# Fitting a minibinder to a Nocardia thioesterase

This site on a thioesterase from Nocardia posed a mixed chemical problem. It offered a β-strand edge with backbone groups available for hydrogen bonding, alongside helices where polar and charged side chains lay close to hydrophobic ones. A partner had to accommodate both kinds of surface.

Target sequence: MTFSVPVTVRGYELDVNGHLNQAVYHQYAEHARWEVMRAAGLVPDKIRLSGLGPVVLESTVKHLRELHLGDEVTVTCETEWGEGKVFRMRQRIIKLDGTVSAEFDVVLGLMDLTARKLVPNPTERFLELVDSGEVLGLRRGGHAAGR

Starting 64-residue binder: MPRLRWVELTVRVFNPFDGDDDDDYFKIVEVTVKSDSDDEDAREYLEEARKRVLEYYEKNLRLF

The two are predicted to dock like this:
């Protein structure tokens, strides 16, 4: 089951032509990423105490259909884990009728905020921090289940 | 508004002073934009989109 959050487009998020502002698409995607982390139990207190912060290293978005005032969408978030310093998220913004408005490919790292360096093993560090890794595709005692 | 079938926008964050240590935190945000059109109106629209996204990532560099 793919994690998703609902969003309804608001008037102050539009450009002068009545279309969703390009930067707001990234805000919707960020919102979903925060929500999947919260669903895994990575709440603000744990983030602050851990000294770690997830960071975007690269985000590629393909826009396929404009959004307008009052459009209801879902923002999906699928996480892919590897063995290196980066992990990936694939996200889609989907209208209620199934039309895909945008597709994201996001490359992320986990930064040690004091050292200002990426940690070498984000999968293992996330397993230590979350209450449940299932929503992130993490499994106890092993690497990500992404098959 | 120009009629575009697709727009692809890529944001990259990197540290230009990285020698062998590619773990270093980023210092530069770069935004590039592609589309199915080279029209002047499309270029103007896409440049504004590029600037708005650049501003967002510069403001939120410490965030997810």
């Amino acid at each position: 089951m793919t994690f998703s959050v609902p969003v309804t487009v608001r008037g102050y998020e539009l450009d002068v032509n009545g279309h969703l502002n390009q930067a707001v698409y990234h805000q919707y995607a960020e919102h979903a990423r925060w929500e999947v982390m919260r669903a895994a139990g990575l709440v603000p207190d744990k983030i602050r105490l851990s000294g770690l912060g997830p960071v975007v290293l690269e985000s590629t978005v393909k826009h396929l259909r404009e959004l307008h005032l009052g459009d209801e969408v879902t923002v999906t978030c699928e996480t892919e884990w590897g063995e290196g310093k980066v992990f990936r998220m694939r996200q889609r913004i989907i209208k209620l009728d199934g039309t895909v408005s945008a597709e994201f490919d996001v490359v992320l790292g986990l930064m040690d905020l004091t050292a200002r360096k990426l940690v070498p093993n984000p999968t293992e560090r996330f397993l230590e921090l979350v209450d449940s890794g299932e929503v992130l595709g993490l499994r106890r005692g092993g690497h990500a289940a992404g098959r | 508004m120009p009629r575009l079938r697709w727009v692809e926008l890529t944001v990259r964050v990197f540290n230009p002073f990285d020698g062998d240590d590619d773990d270093d935190y980023f210092k530069i945000v770069e935004v590039t934009v592609k589309s199915d059109s080279d029209d002047e109106d499309a270029r103007e629209y896409l440049e504004e989109a590029r600037k708005r996204v650049l501003e967002y990532y510069e403001k939120n560099l410490r965030l997810f």

Nothing was measured here; every structure and effect came from a prediction model.

Initially, binder residues 7–13 ran along target residues 57–63, the binder's helix lay against target Q22, H26, Q27 and E30, and its terminal F64 sat among target R33, W34, M37, P54, M89 and L108. A script chose the replacements, and each trial was compared with the best design so far, the reference. Residues belong to the binder unless marked as the target's.

## Trial 1: D21E, V53K and F64E

Loop residue D21 grazed target K117, V53 in the helix touched target Q22 and H26, and F64 occupied its largely hydrophobic pocket. The predicted consequence for complex formation was a large loss. The variant could not be placed reliably. Putting charges at two nonpolar contacts was probably costly, though their effects could not be separated.

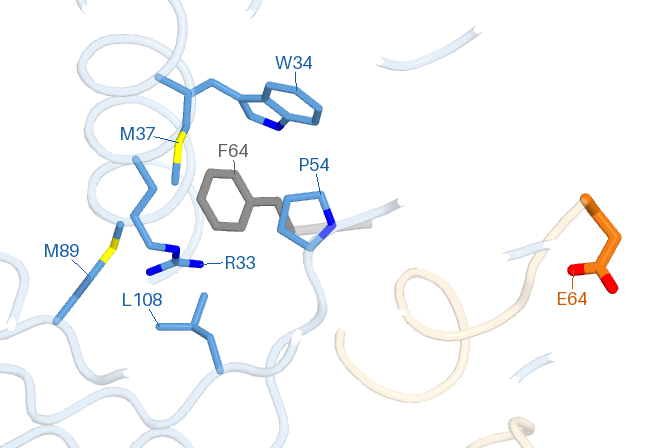
F64E near target R33, W34 and M37, overlaid on the earlier pose, with the old side chain gray, the new one orange and target residues blue. Here and below, any dashes link polar atoms that lie close in one sampled model; the text goes by what most predictions agree on, which may be fewer bonds.

## Trial 2: E8L and D23S

E8, on the strand, lay against target T60, while loop residue D23 brushed target K117. My reading of the prediction was that these replacements left binding about the same. L8 reached target K62 as well as T60, and S23 made no lasting contact. Neither acid seemed essential, and the reference stood.

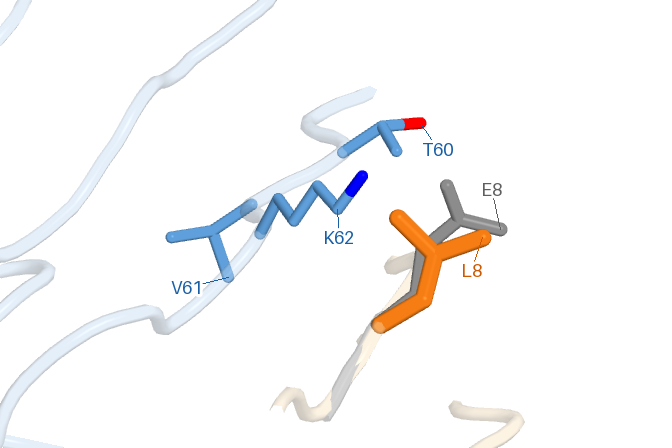
E8L beside target T60, V61 and K62.

## Trial 3: E8K, L9E and Y45R

E8 touched target T60, L9 paired with and leaned on target V61, and helix residue Y45 hydrogen-bonded to target Q22. What the replacements did to predicted binding was weaken it. No dependable arrangement emerged. I suspected L9E, which put a carboxylate beside a valine, but it was not isolated.

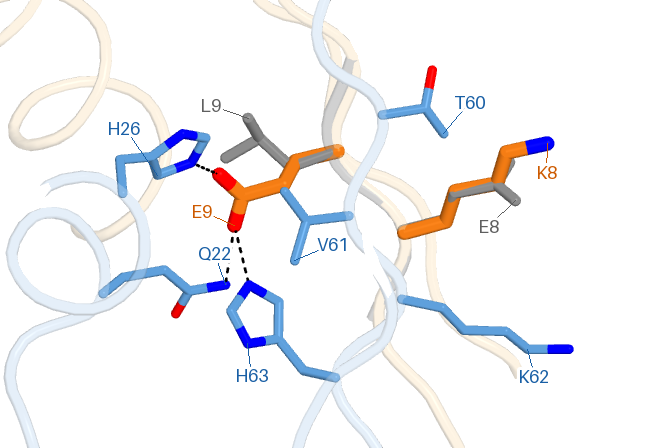
L9E and E8K with target T60, V61, K62 and H63.

## Trial 4: D22A and D23Q

In the acidic loop, D22 had no regular partner and D23 skimmed target K117. For complex formation, the model indicated essentially no difference. A22 settled against target K117, while Q23 held no contact. This loop appeared tolerant of losing charge, and neither replacement was kept.

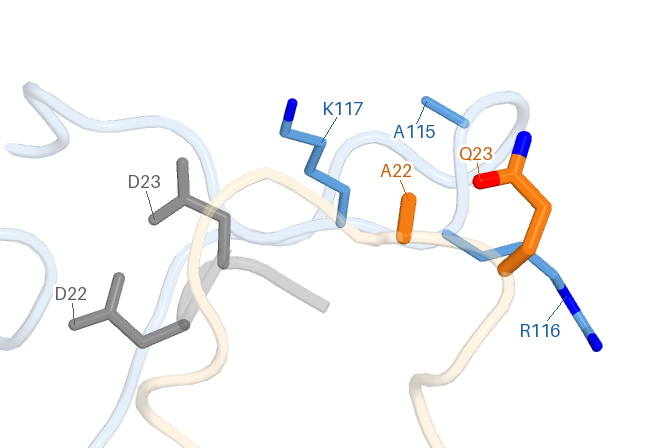
D22A and D23Q near target R116 and K117, with the old binder overlaid on the new pose.

## Trial 5: M1Y, Y25D and F64W

M1 grazed target H19, loop residue Y25 rested on target M111 and R116, and F64 held the pocket while its backbone hydrogen-bonded to target R33. I took the prediction to mean weaker binding. Y1 made no sustained contact and D25 only brushed target R116. W64 kept target W34, M37 and P54 but lost R33, M89 and L108, suggesting that the larger ring fitted less well.

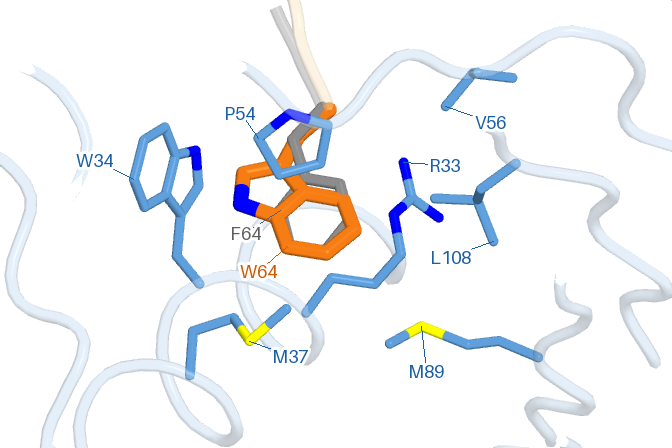
F64W among target R33, W34, M37, P54, M89 and L108.

## Trial 6: L9Y, V13A and D23R

L9 and V13 made backbone hydrogen bonds to target V61 and L57, respectively, and D23 lay at the edge of target K117. The effect on computed binding was to weaken it. Both bonds survived, Y9 added target H63, R23 grazed target R116, and F26 met target V55. F64, however, lost its hydrogen bond to target R33, hinting at a shifted fit. The contacts did not single out a cause.

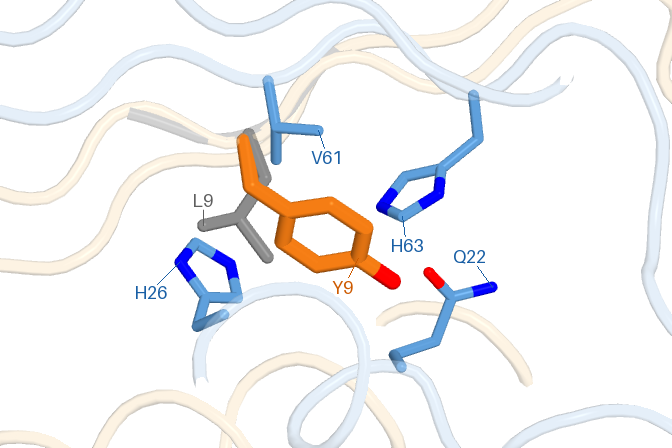
L9Y beside target V61 and H63.

## Trial 7: V11N and Y56R

V11 paired with the backbone of target S59, while Y56 in the helix covered target H26 and Q27 and hydrogen-bonded to target E30. The modelled consequence for the complex was a severe loss, with no trustworthy placement. Asparagine favors strands less than valine does, and arginine may have been a poor substitute for a ring's nonpolar surface.

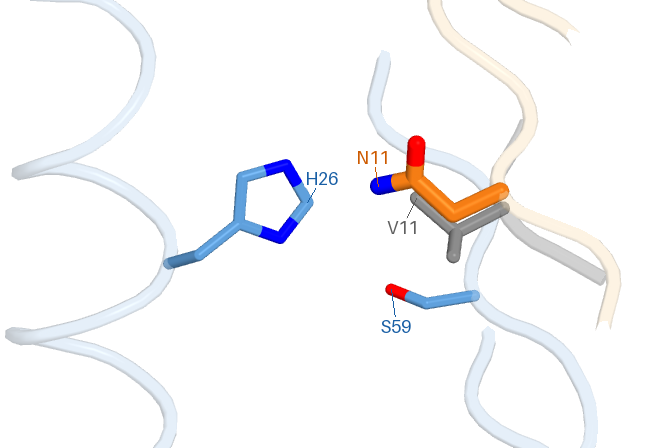
V11N near target H26 and S59.

## Trial 8: D18N and R62Y

Neither loop residue, D18 or R62, touched the target consistently. As I read the model, these replacements strengthened binding, and the variant became the reference. Y62 lay against target V55, M111 and L113, while N18 brushed target R116 and K117. L63 gained a backbone hydrogen bond to target V56, and M1 met target H19. An aromatic ring covering a hydrophobic patch was the likeliest explanation, although N18 may have contributed.

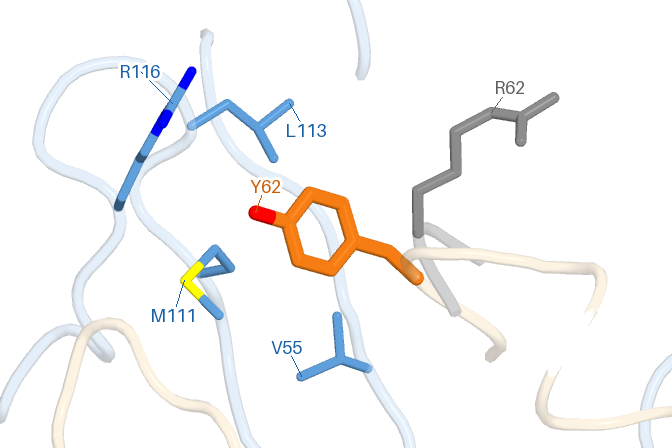
R62Y with target V55, M111, L113 and R116.

## Trial 9: F17Y and Y57D

Loop residue F17 had no settled partner, whereas Y57 in the helix hydrogen-bonded to target H26 and touched both it and target V56. What this pair did to predicted binding was weaken it sharply. The binder's position became uncertain. Aspartate was probably too short and too polar to span the space the tyrosine had filled.

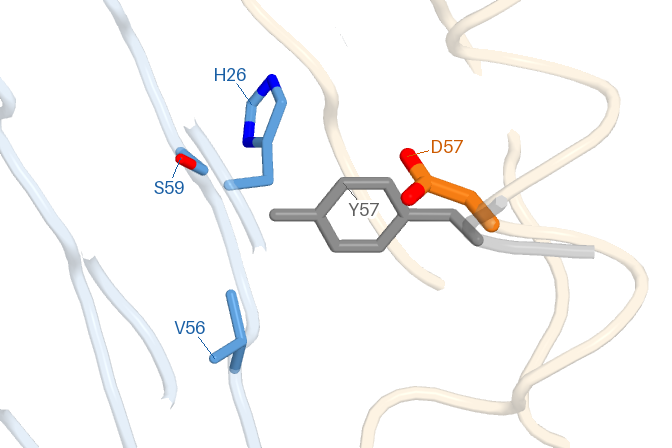
Y57D near target H26, V56 and S59.

## Trial 10: W6L, V53S and F64Q

W6, just before the strand, lay along target K62, V53 met target Q22 and H26, and F64 occupied the pocket. The computed result for complex formation was a heavy loss, leaving no credible binding geometry. Each replacement removed nonpolar surface from a different part of the interface, so the damage may have been cumulative.

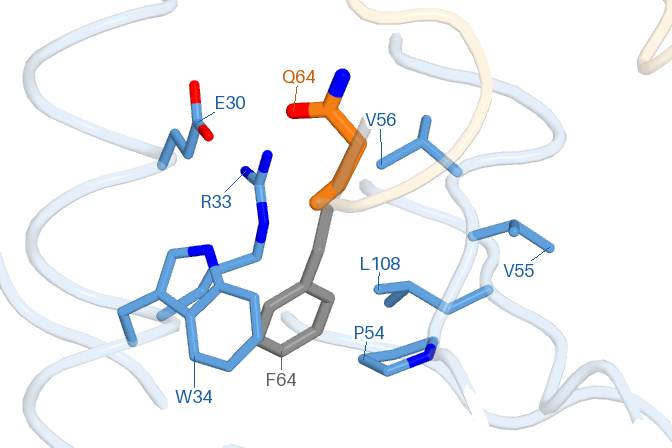
F64Q near target R33, W34, P54 and L108.

## Trial 11: R12N, A49H and Y57N

Strand residue R12 formed a salt bridge with target E58, A49 in the helix sat against target Q22, and Y57 engaged target H26 and V56. My interpretation was that predicted binding became much weaker. The model could not settle on a complex. Histidine may have crowded the alanine's space, while the asparagines removed a positive charge and an aromatic ring.

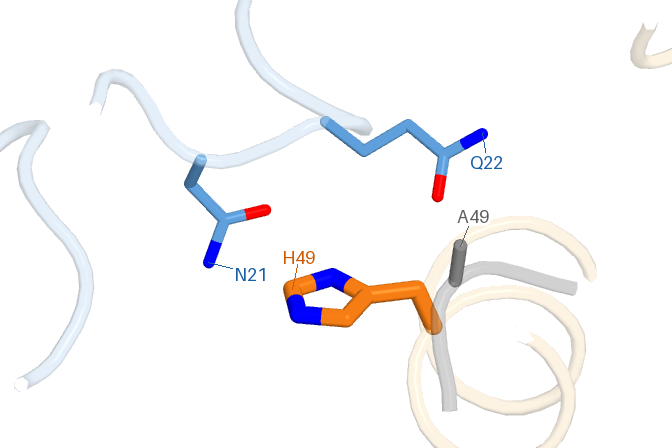
A49H beside target N21 and Q22.

## Trial 12: V7A, R12N and F64W

V7 paired with and touched target H63, R12 bridged to target E58, and F64 sat in the pocket. The effect on modelled binding was to reduce it. A7 retained only its backbone bond, N12 lost the salt bridge, and L9 lost its packing against target V61. W64 reached target I47 but again missed M89 and L108. Looser contact along the strand and in the pocket could both have mattered.

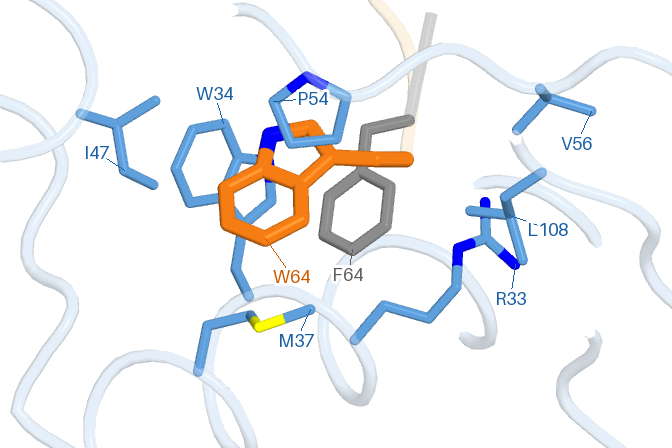
F64W among target W34, M37, I47, P54 and L108.

## Trial 13: E8Q and F64K

E8 rested against target T60, and F64 lay within the hydrophobic pocket. For the complex, the prediction was a large loss. Q8 preserved its contact, but K64 gave up the pocket and touched only target V56. Y62 lost target V55, and L63 lost its backbone bond. Since position 8 had tolerated leucine, I inferred that lysine had dislodged the tail.

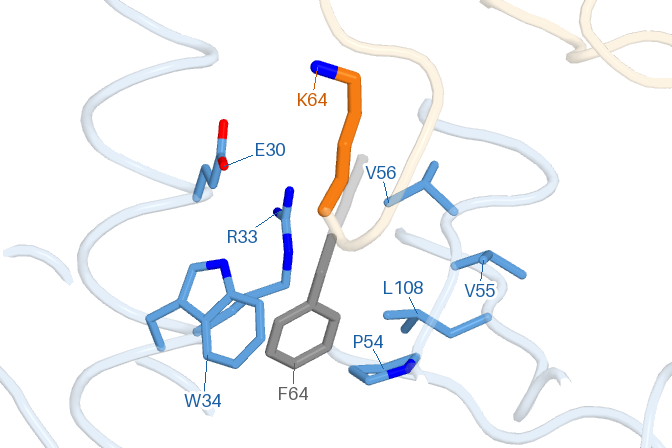
F64K near target R33, W34, P54 and V56.

## Trial 14: R12E, R52Y and F64L

R12 was paired with target E58, R52 in the helix skimmed target N21 and A23, and F64 reached as far as target M89 and L108. I read the computed result as far weaker binding. Y52 met target N21. L64 stayed in the pocket but missed target M89 and L108, and L63 lost its backbone bond. E12 scarcely touched target E58, plausibly through repulsion, so leucine could not be blamed alone.

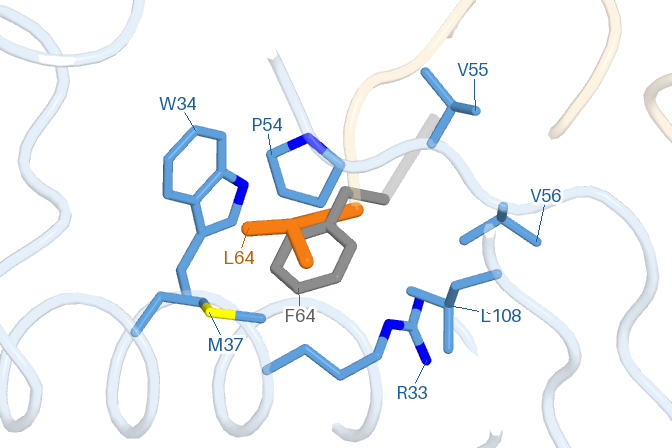
F64L among target R33, W34, M37, P54 and L108.

## Trial 15: V7I, P16L and L63S

V7 lay against target H63, loop residue P16 had no persistent contact, and L63 bonded through its backbone to target V56. What the replacements did to predicted binding was strengthen it, and all were carried into a new reference. I7 and S63 preserved the existing interactions, while L16 reached target L57. F14 gained a backbone bond to that leucine, and V11 and V13 gained packing against target S59 and V56, respectively. Replacing proline may have let the strand pairing extend, though this was not tested alone.

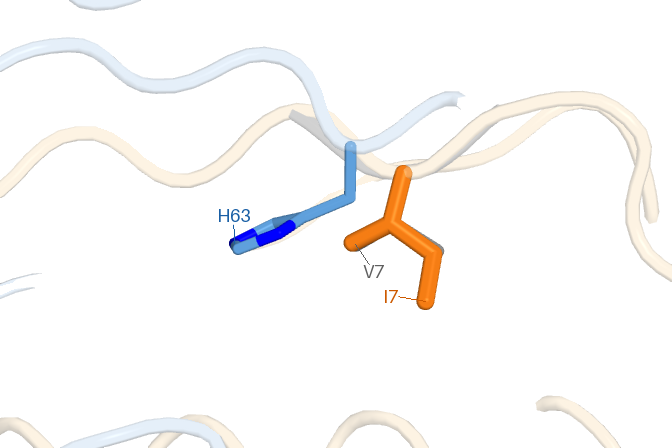
V7I beside target H63.

## Trial 16: Y45F and Y62R

Y45 hydrogen-bonded to target Q22, and Y62 covered target V55, M111 and L113. The predicted consequence for association was a loss. F45, lacking the hydroxyl, held no contact, and R62 retained only target L113. V11 and V13 also lost some packing. This agreed with trial 8 in favoring tyrosine at 62, although the missing hydrogen bond could have shared the cost.

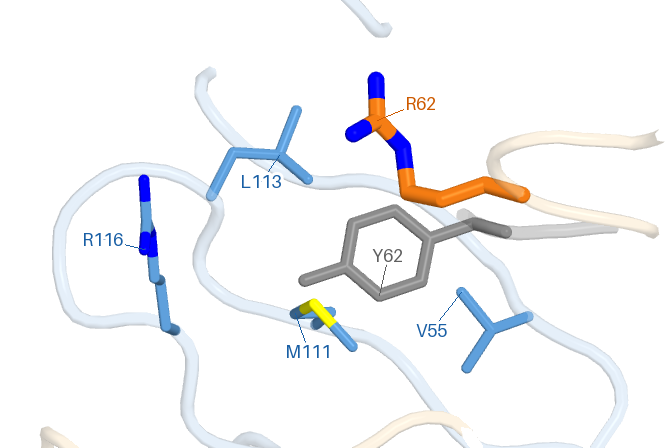
Y62R with target V55, M111, L113 and R116.

## Trial 17: F14I, L16A and D24S

Loop residues F14 and L16 both touched target L57, F14 also through a backbone bond, while D24 had no regular partner. My reading was that modelled binding weakened greatly. I14 and A16 both disengaged, S24 merely brushed target R116, and V11 and V13 lost their recently gained packing. The smaller side chains probably failed to hold this segment against the target.

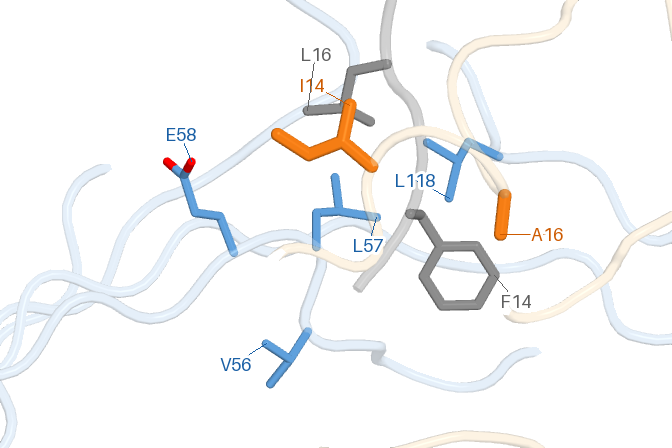
F14I and L16A near target V56, L57, E58 and L118.

## Trial 18: L16I, Y25K and Y57I

L16 touched target L57, Y25 had no lasting contact in this reference, and Y57 hydrogen-bonded to target H26. The effect on computed binding was to weaken it greatly. I16 moved to target L118, K25 and I57 made no stable contacts, and F14 lost its backbone bond. Hydrophobicity alone seemed insufficient, with side-chain shape and the tyrosine's hydrogen bond both possible factors.

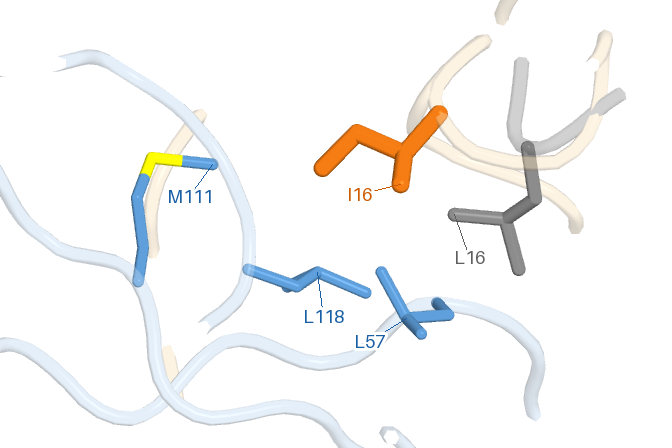
L16I near target L57, M111 and L118, with the old binder overlaid on the new pose.

## Trial 19: R5K, F17E and Y56L

R5, ahead of the strand, grazed target H63 and L64, F17 had no consistent partner, and Y56 touched target H26 and Q27 and hydrogen-bonded to target E30. The predicted consequence for complex formation was a gain, and this became the reference. K5 and E17 behaved much like their predecessors. L56 gave up the hydrogen bond but touched target A23, H26 and Q27. V53 lost target Q22, while D23 gained a salt bridge to target K117. Leucine may have suited the helix surface better, though no replacement could be credited alone.

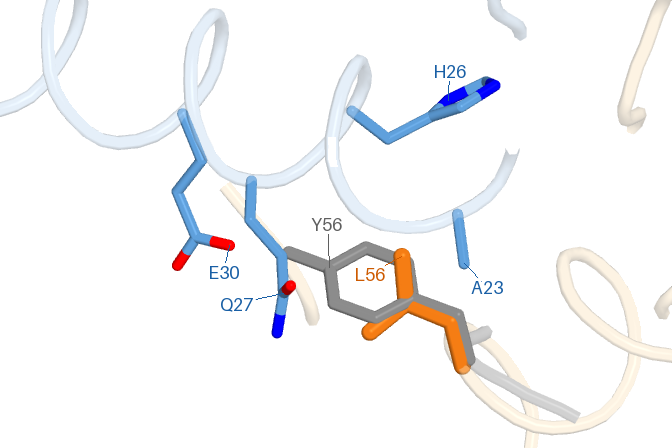
Y56L beside target A23, H26, Q27 and E30.

## The resulting design and the target's preferences

The best design came from trial 19 and carried R5K, V7I, P16L, F17E, D18N, Y56L, R62Y and L63S. Its interface was confidently modelled, and its predicted binding was far better than at the start.

Final sequence: MPRLKWIELTVRVFNLENGDDDDDYFKIVEVTVKSDSDDEDAREYLEEARKRVLELYEKNLYSF

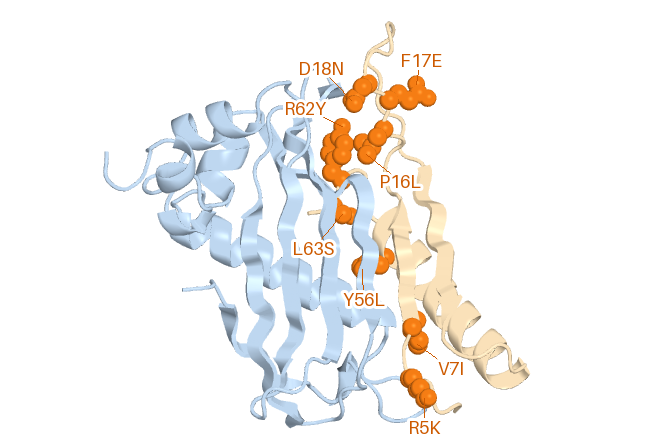
The final complex, with the target pale blue, the binder pale orange and side chains differing from the start as orange spheres.

With the caveat that replacements always came in groups, the predictions favored backbone pairing from I7 to F14 along target residues 57–63, with nonpolar side chains at 7, 9, 11 and 13. They favored F14 and L16 against target L57, and arginine at 12 opposite target E58.

On the helix, the preferred combination was a small residue at 49, valine at 53, leucine at 56, and tyrosines at 45 and 57 to hydrogen-bond with target Q22 and H26. In the tail, it was tyrosine at 62 over target V55, M111 and L113, and phenylalanine at 64 in the pocket around target W34. Positions 8, 22 and 23 appeared more forgiving.

The predictions argued against charges at 9, 53 or 56, an acid at 12, and smaller side chains at 14 and 16. Above all, they favored keeping Y57 and F64, since every variant that replaced either fared worse.